# Residue replacements in a minibinder modelled against Legionella VirK

The target was the VirK protein of Legionella, and the sequence used may represent only one of its domains. The site lay mainly on β-strands and their adjoining loops, where nonpolar and aromatic side chains were mixed with basic ones. The binder was an 88-residue miniprotein. Nothing was measured in the laboratory: all structures were computed, and each effect was judged from the predicted interface.

Target sequence: MKKMFLAVFTLCSFTAQAAVELNTFQNIVDAIAEGKRITFVINLKKCTSEMPLNSAIVSVTPNAVMVIGDSRVTASDRHFTLDDPLARGTPMFDYSKFNLDSEGDASIKTTVLNASSYERLGSYQMNCKLGDGFKVFG

Starting binder sequence: MITADELEELEDEIIIQNFAEEGDRLFALLLLDTEDPGSPARFAFVEVEDPEGVSPSSRQPLADVDLDELRRRMADSDDVSLEEFLAS

In silico complex, binder last:
Amino acid sequence: MKKMFLAVFTLCSFTAQAAVELNTFQNIVDAIAEGKRITFVINLKKCTSEMPLNSAIVSVTPNAVMVIGDSRVTASDRHFTLDDPLARGTPMFDYSKFNLDSEGDASIKTTVLNASSYERLGSYQMNCKLGDGFKVFG
Amino acid sequence: MITADELEELEDEIIIQNFAEEGDRLFALLLLDTEDPGSPARFAFVEVEDPEGVSPSSRQPLADVDLDELRRRMADSDDVSLEEFLAS
Repeated sequence: MKKMFLAVFTLCSFTAQAAVELNTFQNIVDAIAEGKRITFVINLKKCTSEMPLNSAIVSVTPNAVMVIGDSRVTASDRHFTLDDPLARGTPMFDYSKFNLDSEGDASIKTTVLNASSYERLGSYQMNCKLGDGFKVFG
Repeated sequence: MITADELEELEDEIIIQNFAEEGDRLFALLLLDTEDPGSPARFAFVEVEDPEGVSPSSRQPLADVDLDELRRRMADSDDVSLEEFLAS
């Protein structure tokens, strides 16, 4: 008997599972509860801020993710950068706090620190909509 | 100790940098606001009570946290508990 069934199972075993867009607050909550890593894809042109925004698309897979009651998803991320406009060319940590409510309103508050001294250099906030400027994949 | 819900009620005053776990215990490293702009940020390391809201994927092993770096950050600031920070 030929081993054709074994070859089929082997090919299926090497297929990677692709992340899917999570279009609703409840889908995001369910993915978090299942232990899935979630990634935010933020189109800055589709967000609002009192500060001028760059024309960029940013991808973040945050370190600290929580579901608060049935009404909010929160997340935090720290990343190193030289390019934050608050002190371009200086090594900085950007600490970003993400908040998504059950109505699909997203906010990103970023606090910028000097990477060596941890001196606070400034902060700014952006506001976006789930499924528009703020997309979630898991 | 603090609950995950209490941490998020403080959202304008703190930023959660990391969660770390050991056994059934969960810990958070917090970035605390400073008293003055231009001052070094402060840090607290606190145990999280009732961590049901914390994503399973956010729970890295405590053994993987660089505790010596964490202690150096806190030693460059006054030792501040979360409770002391909130009272200031």

Each step was made on the best design so far, called the parent sequence, and compared with it. All replacements were in the binder.

## Step 1: p.Pro56Val

Upon p.Pro56Val, the complex with the target was predicted to form less readily, and the parent sequence was kept. Binder Pro56, in a loop, had rested against target Gly35. The variant could not be placed reliably, so its contacts were unknown. Proline restricts the backbone, and it may have held this loop in a shape suited to the target.

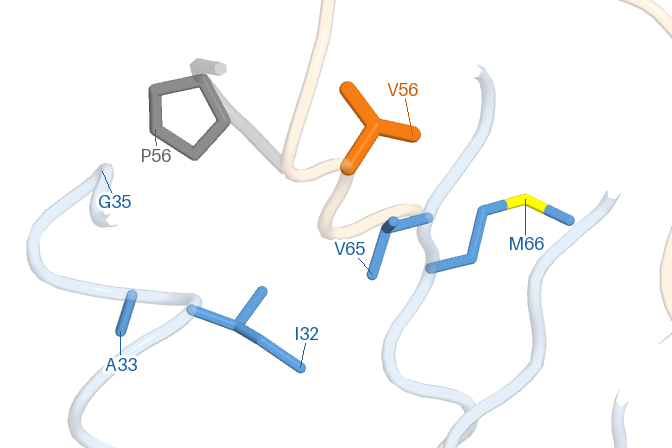
Binder p.Pro56Val overlaid on the parent pose near target Gly35, Val65 and Met66, with the old side chain gray, the new one orange and target residues blue. Throughout, dashed lines are the polar contacts of just the one model drawn; only those that persist from model to model count as bonds in the text.

## Step 2: p.Ser39Thr

The predicted effect of p.Ser39Thr was favorable for binding, and the variant became the parent sequence. Binder Ser39, in a loop, had only grazed target Tyr118, Glu119 and Arg120. Thr39 formed a backbone-to-backbone hydrogen bond with target Arg120. Because this bond used main-chain atoms, the benefit probably came from how the loop lay rather than from a direct contact by the added methyl group.

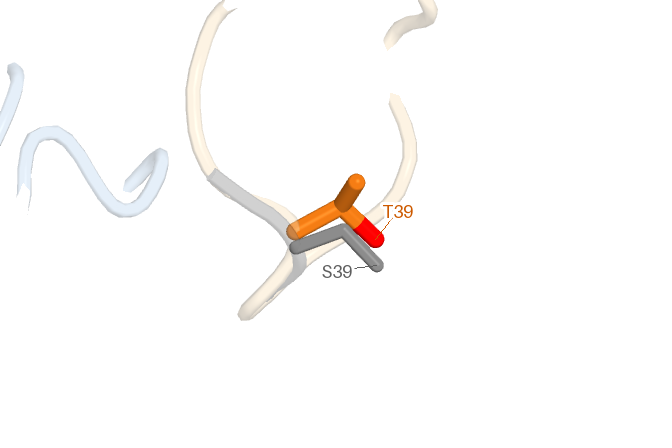
Binder p.Ser39Thr, with no target residue close enough to be drawn.

## Step 3: p.Ala41Arg

The p.Ala41Arg variant showed greatly reduced predicted binding and was discarded. Binder Ala41, in the same loop, had lain against target Tyr118 and shared a backbone hydrogen bond with it. No dependable pose emerged with arginine. A long, charged side chain probably could not fit where the two backbones came so close.

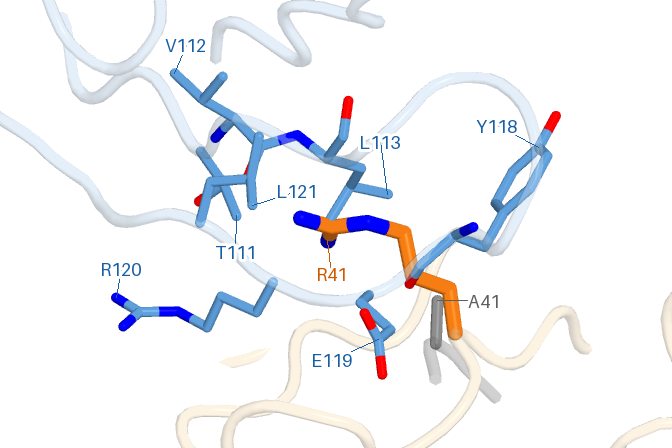
Binder p.Ala41Arg superimposed on the parent pose, among target residues including Leu113, Tyr118 and Arg120.

## Step 4: p.Phe19Glu

The replacement p.Phe19Glu was expected to weaken binding severely and was not retained. Binder Phe19, on the first strand, had covered target Ala64 and Met66, whereas the variant's position on the target was uncertain. The likely cost was the exchange of a broad nonpolar ring for a carboxylate, which is hard to bury against a hydrophobic patch.

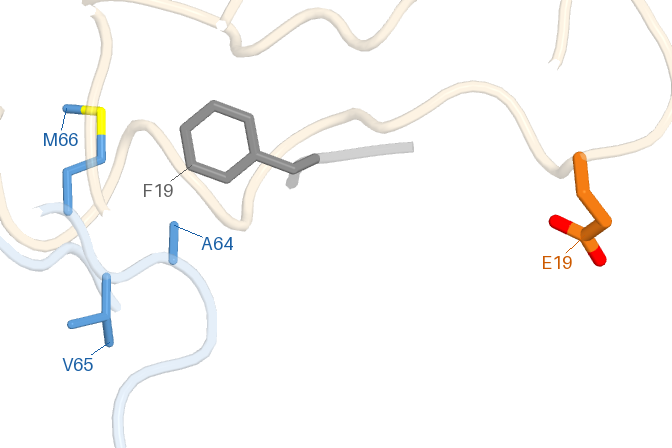
Binder p.Phe19Glu laid over the parent pose beside target Ala64, Val65 and Met66.

## Step 5: p.Leu10Ile/p.Asp12Asn

With p.Leu10Ile/p.Asp12Asn in place, the binder was predicted to hold the target far more loosely, and the parent sequence stood. In the binder's first helix, Leu10 had made only marginal contact with target Lys97, and Asp12 with target Lys109. The variant yielded no trustworthy arrangement. Such faint contacts did not explain the loss, and neither replacement was tested alone.

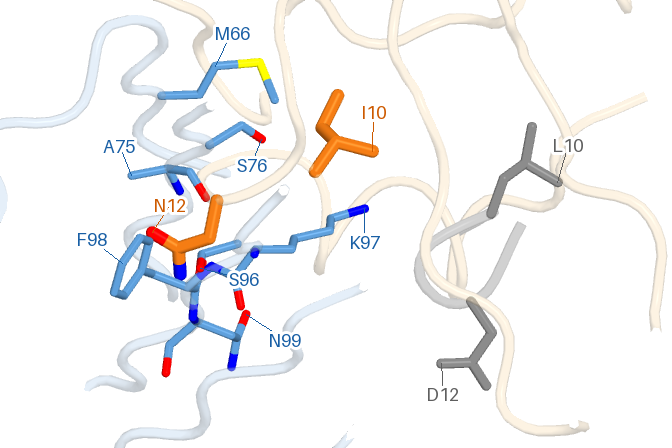
Binder p.Leu10Ile/p.Asp12Asn overlaid on the parent pose, with target residues including Met66, Ser76 and Lys97.

## Step 6: p.Arg73Met

Compared with the parent sequence, p.Arg73Met gave better predicted binding and was carried forward. Binder Arg73, in the second helix, had placed its positive charge near target Arg78. Met73 instead nestled against target Tyr118. Binder Glu69 also gained a salt bridge with target Arg78, and binder Thr34 a backbone hydrogen bond with target Arg120, while binder Glu11 lost its packing against target Lys97. Relief of charge repulsion, together with a flexible nonpolar side chain on the aromatic ring, plausibly accounted for the gain.

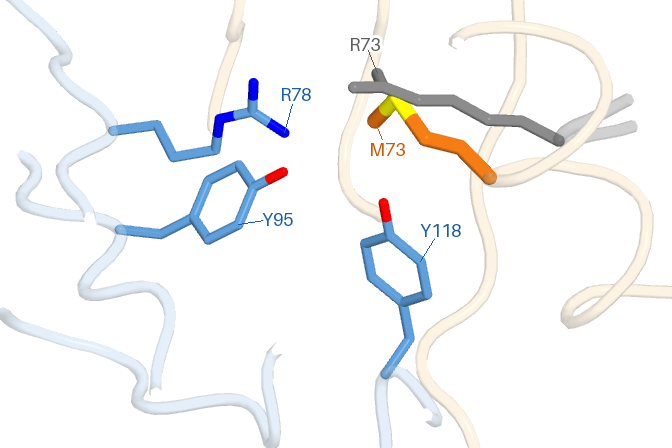
Binder p.Arg73Met with target Arg78, Tyr95 and Tyr118.

## Step 7: p.Gln17Lys/p.Leu31Ile

Upon p.Gln17Lys/p.Leu31Ile, the modelled complex formed much less readily, and both replacements were dropped. Binder Gln17, on the first strand, had lain against target Arg78 and Tyr95 and hydrogen-bonded to the latter. Lys17 lost the tyrosine contacts and stayed against Arg78, bringing like charges together. On the binder's second strand, Ile31 touched target Tyr95 as Leu31 had. Repulsion was the more evident explanation, although a contribution from Ile31 could not be excluded.

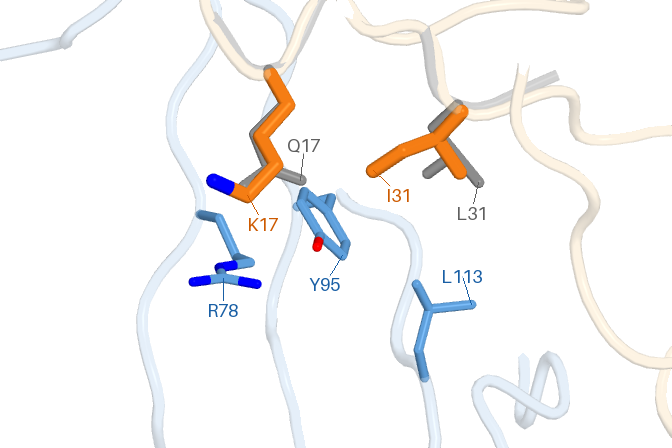
Binder p.Gln17Lys/p.Leu31Ile with target Arg78, Tyr95 and Leu113.

## Step 8: p.Ala87Glu

The computed effect of p.Ala87Glu was roughly neutral for binding, so the parent sequence was unchanged. Neither alanine nor glutamate at this position in the binder's third helix made lasting contact with the target. The backbone hydrogen bond between binder Thr34 and target Arg120 disappeared without evident cost.

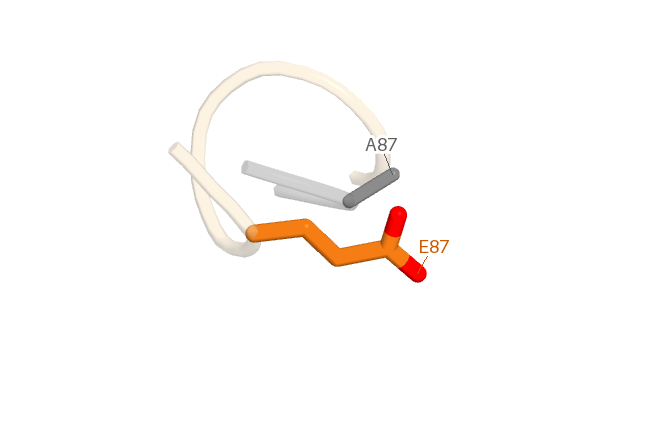
Binder p.Ala87Glu, with no target residue near enough to appear.

## Step 9: p.Glu11His/p.Gln17Ile

The p.Glu11His/p.Gln17Ile variant showed improved predicted binding and became the parent sequence. Binder Glu11, in the first helix, had touched target Met66, Ile68 and Thr74 and formed salt bridges with target Arg72 and Lys97. His11 gave up the salt bridges and the Met66 contact. It hydrogen-bonded to Arg72 and kept the packing with Ile68 and Thr74, the hydrogen bond to Thr74 and a backbone hydrogen bond with Lys97.

Binder Ile17 lost glutamine's contact with target Arg78 and its hydrogen bond to target Tyr95, but still lay against the tyrosine and gained a backbone hydrogen bond with target Ser76. Isoleucine favors strand conformations and may have suited both this backbone and the neighboring ring.

Elsewhere, binder Asp33 gained a backbone hydrogen bond with target Arg120, binder Thr34 switched its own from Arg120 to target Thr111, and binder Glu35 formed a salt bridge with target Lys109. Binder Ser58 lost its bond to the backbone of target Asn63. The improvement could not be assigned to either replacement alone.

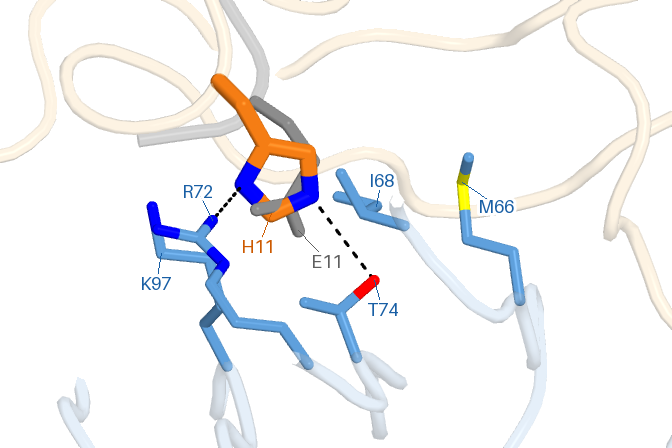
Binder p.Glu11His with target Met66, Ile68, Arg72, Thr74 and Lys97.

## Step 10: p.Pro37Glu

The replacement p.Pro37Glu was expected to leave binding about as it was and was not adopted. Binder Pro37, in a loop, had skimmed target Arg120, Leu121 and Gly122, and Glu37 settled against Gly122. Binder Asp36 lost its backbone hydrogen bond with target Arg120, and binder Ala41 its packing against target Tyr118. These small shifts may have offset one another.

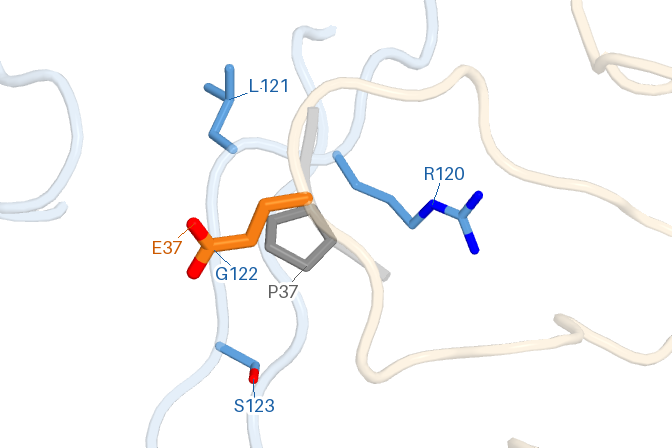
Binder p.Pro37Glu with target Arg120, Leu121, Gly122 and Ser123.

## Step 11: p.Ile16Ala

Once p.Ile16Ala was introduced, the binder was predicted to bind far more loosely, and the parent sequence was kept. Binder Ile16, on the first strand, had pressed against target Ala64 and made a backbone hydrogen bond with target Ser76. The alanine variant had no well-defined placement. Truncation probably removed nonpolar bulk from the interface and may also have destabilized the strand.

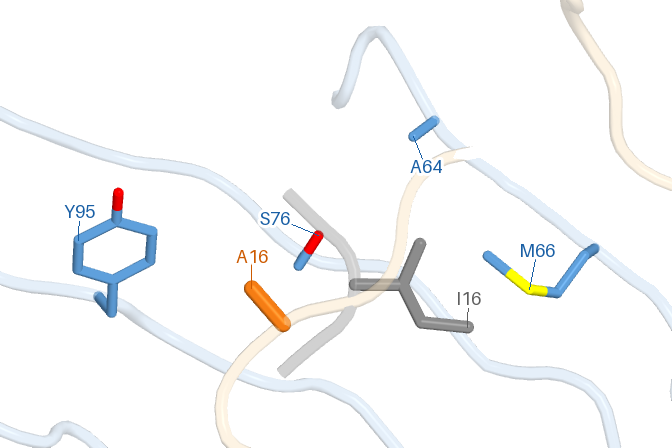
Binder p.Ile16Ala superimposed on the parent pose near target Ala64, Met66, Ser76 and Tyr95.

## Step 12: p.Phe19Met/p.Leu32Val

Relative to the parent sequence, p.Phe19Met/p.Leu32Val was much worse in predicted binding and was set aside. Binder Phe19 had spanned target Ala64 and Met66, but Met19 reached only Met66. On the binder's second strand, Leu32 had brushed target Arg120, whereas Val32 made a backbone hydrogen bond with it. Binder His11 lost its packing and hydrogen bond with target Thr74, and binder Asp33 its bond with target Arg120. Together with step 4, this suggested that the ring's breadth mattered at position 19, although Val32 may have shared responsibility.

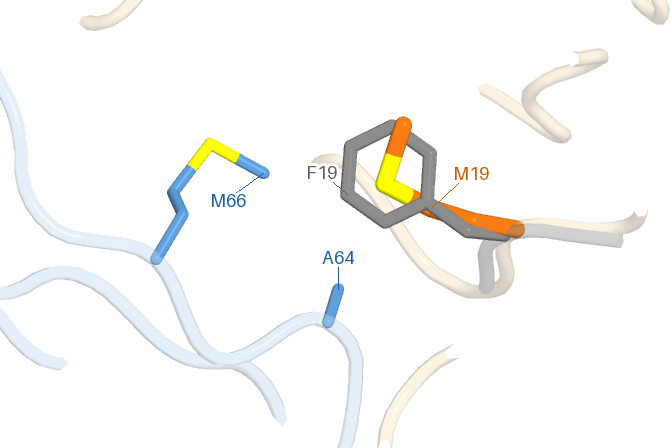
Binder p.Phe19Met with target Ala64 and Met66.

## Step 13: p.Phe43His/p.Val54Leu

Upon p.Phe43His/p.Val54Leu, the complex was predicted to form far less readily, and neither replacement was kept. Binder Phe43, on the third strand, had sat against target Tyr95, Leu113 and Tyr118. His43 retained both tyrosines and hydrogen-bonded to Tyr95, but lost Leu113. In a binder loop, Leu54 contacted target Met66 as Val54 had.

Backbone hydrogen bonds from binder Ile17, Asp33 and Thr34 to target Ser76, Arg120 and Thr111, respectively, were lost. New contacts from binder Asp33, Ser57 and Ser58 to target Thr111, Gly35 and Asn63 evidently did not compensate. A smaller, more polar ring may have suited the hydrophobic cluster poorly, but its effect was not separated from that of Leu54.

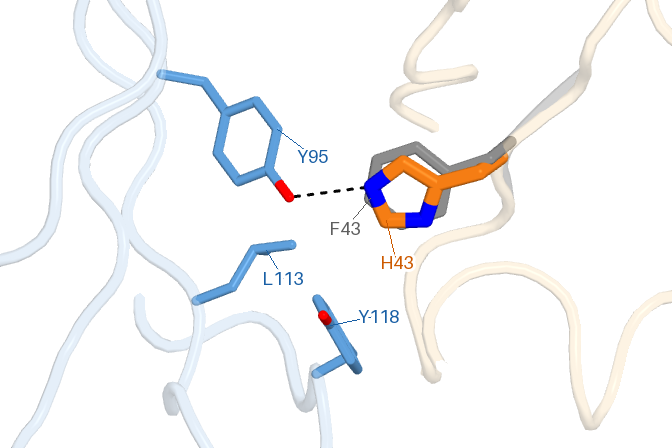
Binder p.Phe43His with target Tyr95, Leu113 and Tyr118.

## Step 14: p.Asn18Glu

The modelled effect of p.Asn18Glu was essentially neutral for binding, and the parent sequence remained. Binder Asn18, on the first strand, had scarcely reached target Asn63 and Ala64, and Glu18 only grazed Ala64. Unlike neighboring position 19, this position tolerated glutamate, presumably because it was so little engaged with the target.

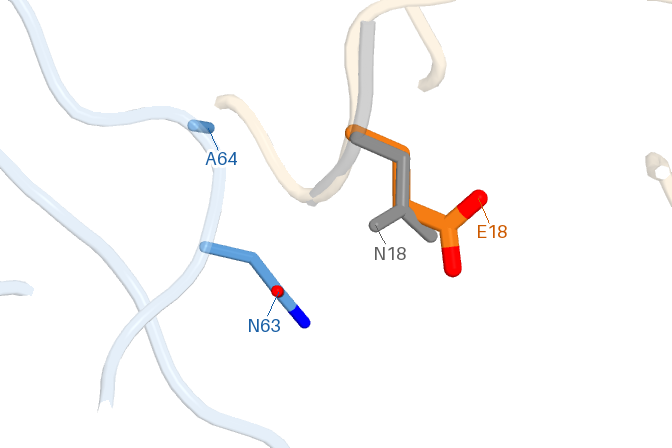
Binder p.Asn18Glu with target Asn63 and Ala64.

## Step 15: p.Asp36Glu

The p.Asp36Glu variant showed practically unchanged predicted binding and was not carried forward. Both binder Asp36 and Glu36 made a backbone hydrogen bond from their loop to target Arg120. The charge was conserved, and the extra side-chain length apparently mattered little.

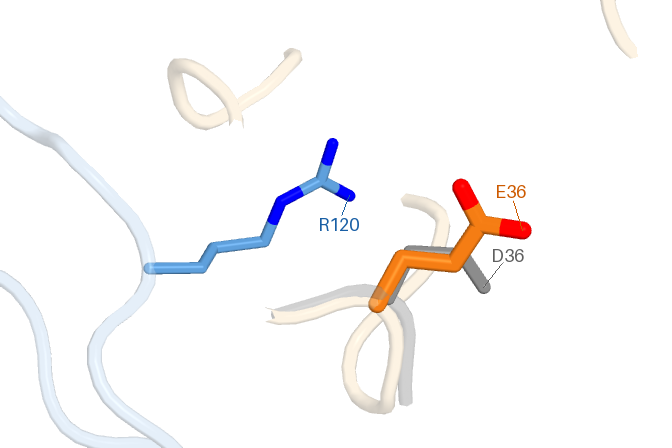
Binder p.Asp36Glu with target Arg120.

## Step 16: p.Thr39Gly

The replacement p.Thr39Gly was expected to leave binding much the same, and threonine was retained. Binder Gly39 preserved the backbone hydrogen bonding of Thr39 with target Arg120 but lost the side-chain bond. Binder Asp12 and Gly38 gained backbone hydrogen bonds with target Lys97 and Arg120, respectively, while binder Thr34 and Asp36 lost theirs with target Thr111 and Arg120. This tolerance supported the inference that position 39 acted mainly through its backbone.

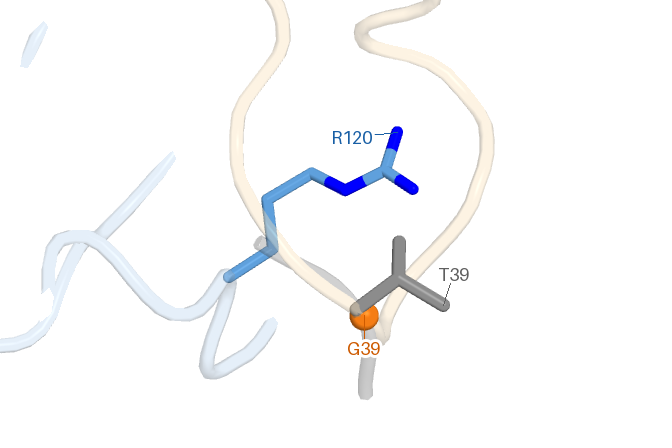
Binder p.Thr39Gly with target Arg120.

## Final design

The best design was that of step 9, carrying p.Glu11His/p.Gln17Ile/p.Ser39Thr/p.Arg73Met. Its interface was modelled with confidence, and its predicted binding was far better than that of the starting binder.

Final binder sequence: MITADELEELHDEIIIINFAEEGDRLFALLLLDTEDPGTPARFAFVEVEDPEGVSPSSRQPLADVDLDELRRMMADSDDVSLEEFLAS

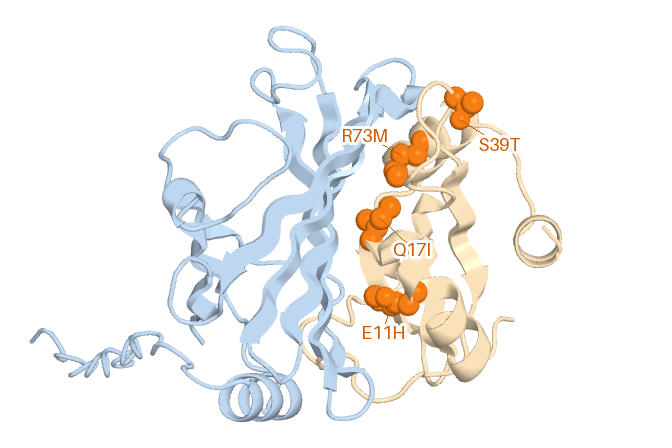
The whole final complex, with the target pale blue, the binder pale orange and side chains differing from the start shown as orange spheres.

## What the predictions favored against VirK

The predictions favored nonpolar cover over two target patches. At target Ala64 and Met66, this came from a bulky aliphatic side chain at binder position 16 and an aromatic ring at 19. Around target Tyr95, Leu113 and Tyr118, it came from binder Phe43, Met73, Ile17 and Leu31, with a small alanine at 41. Evidence for positions 17, 31 and 43 rested on paired replacements, as did that for binder His11 beside target Ile68, Arg72 and Thr74.

Backbone hydrogen bonds complemented this packing, linking the binder's first strand to target Ser76 and Lys97, its loop from Asp33 to Ala41 to target Thr111, Tyr118 and Arg120, and its loop around Pro56 to target Val65 and Val67. Threonine or glycine served at binder position 39, and proline was preferred over valine at 56. Acidic binder residues 12, 35 and 69 paired with target Arg72, Lys109 and Arg78, respectively, whereas glutamate at 18, 36, 37 or 87 made little difference.

The predictions argued against positive charge near target Arg78, a large charged residue at binder position 41, and smaller or charged side chains over the nonpolar patches.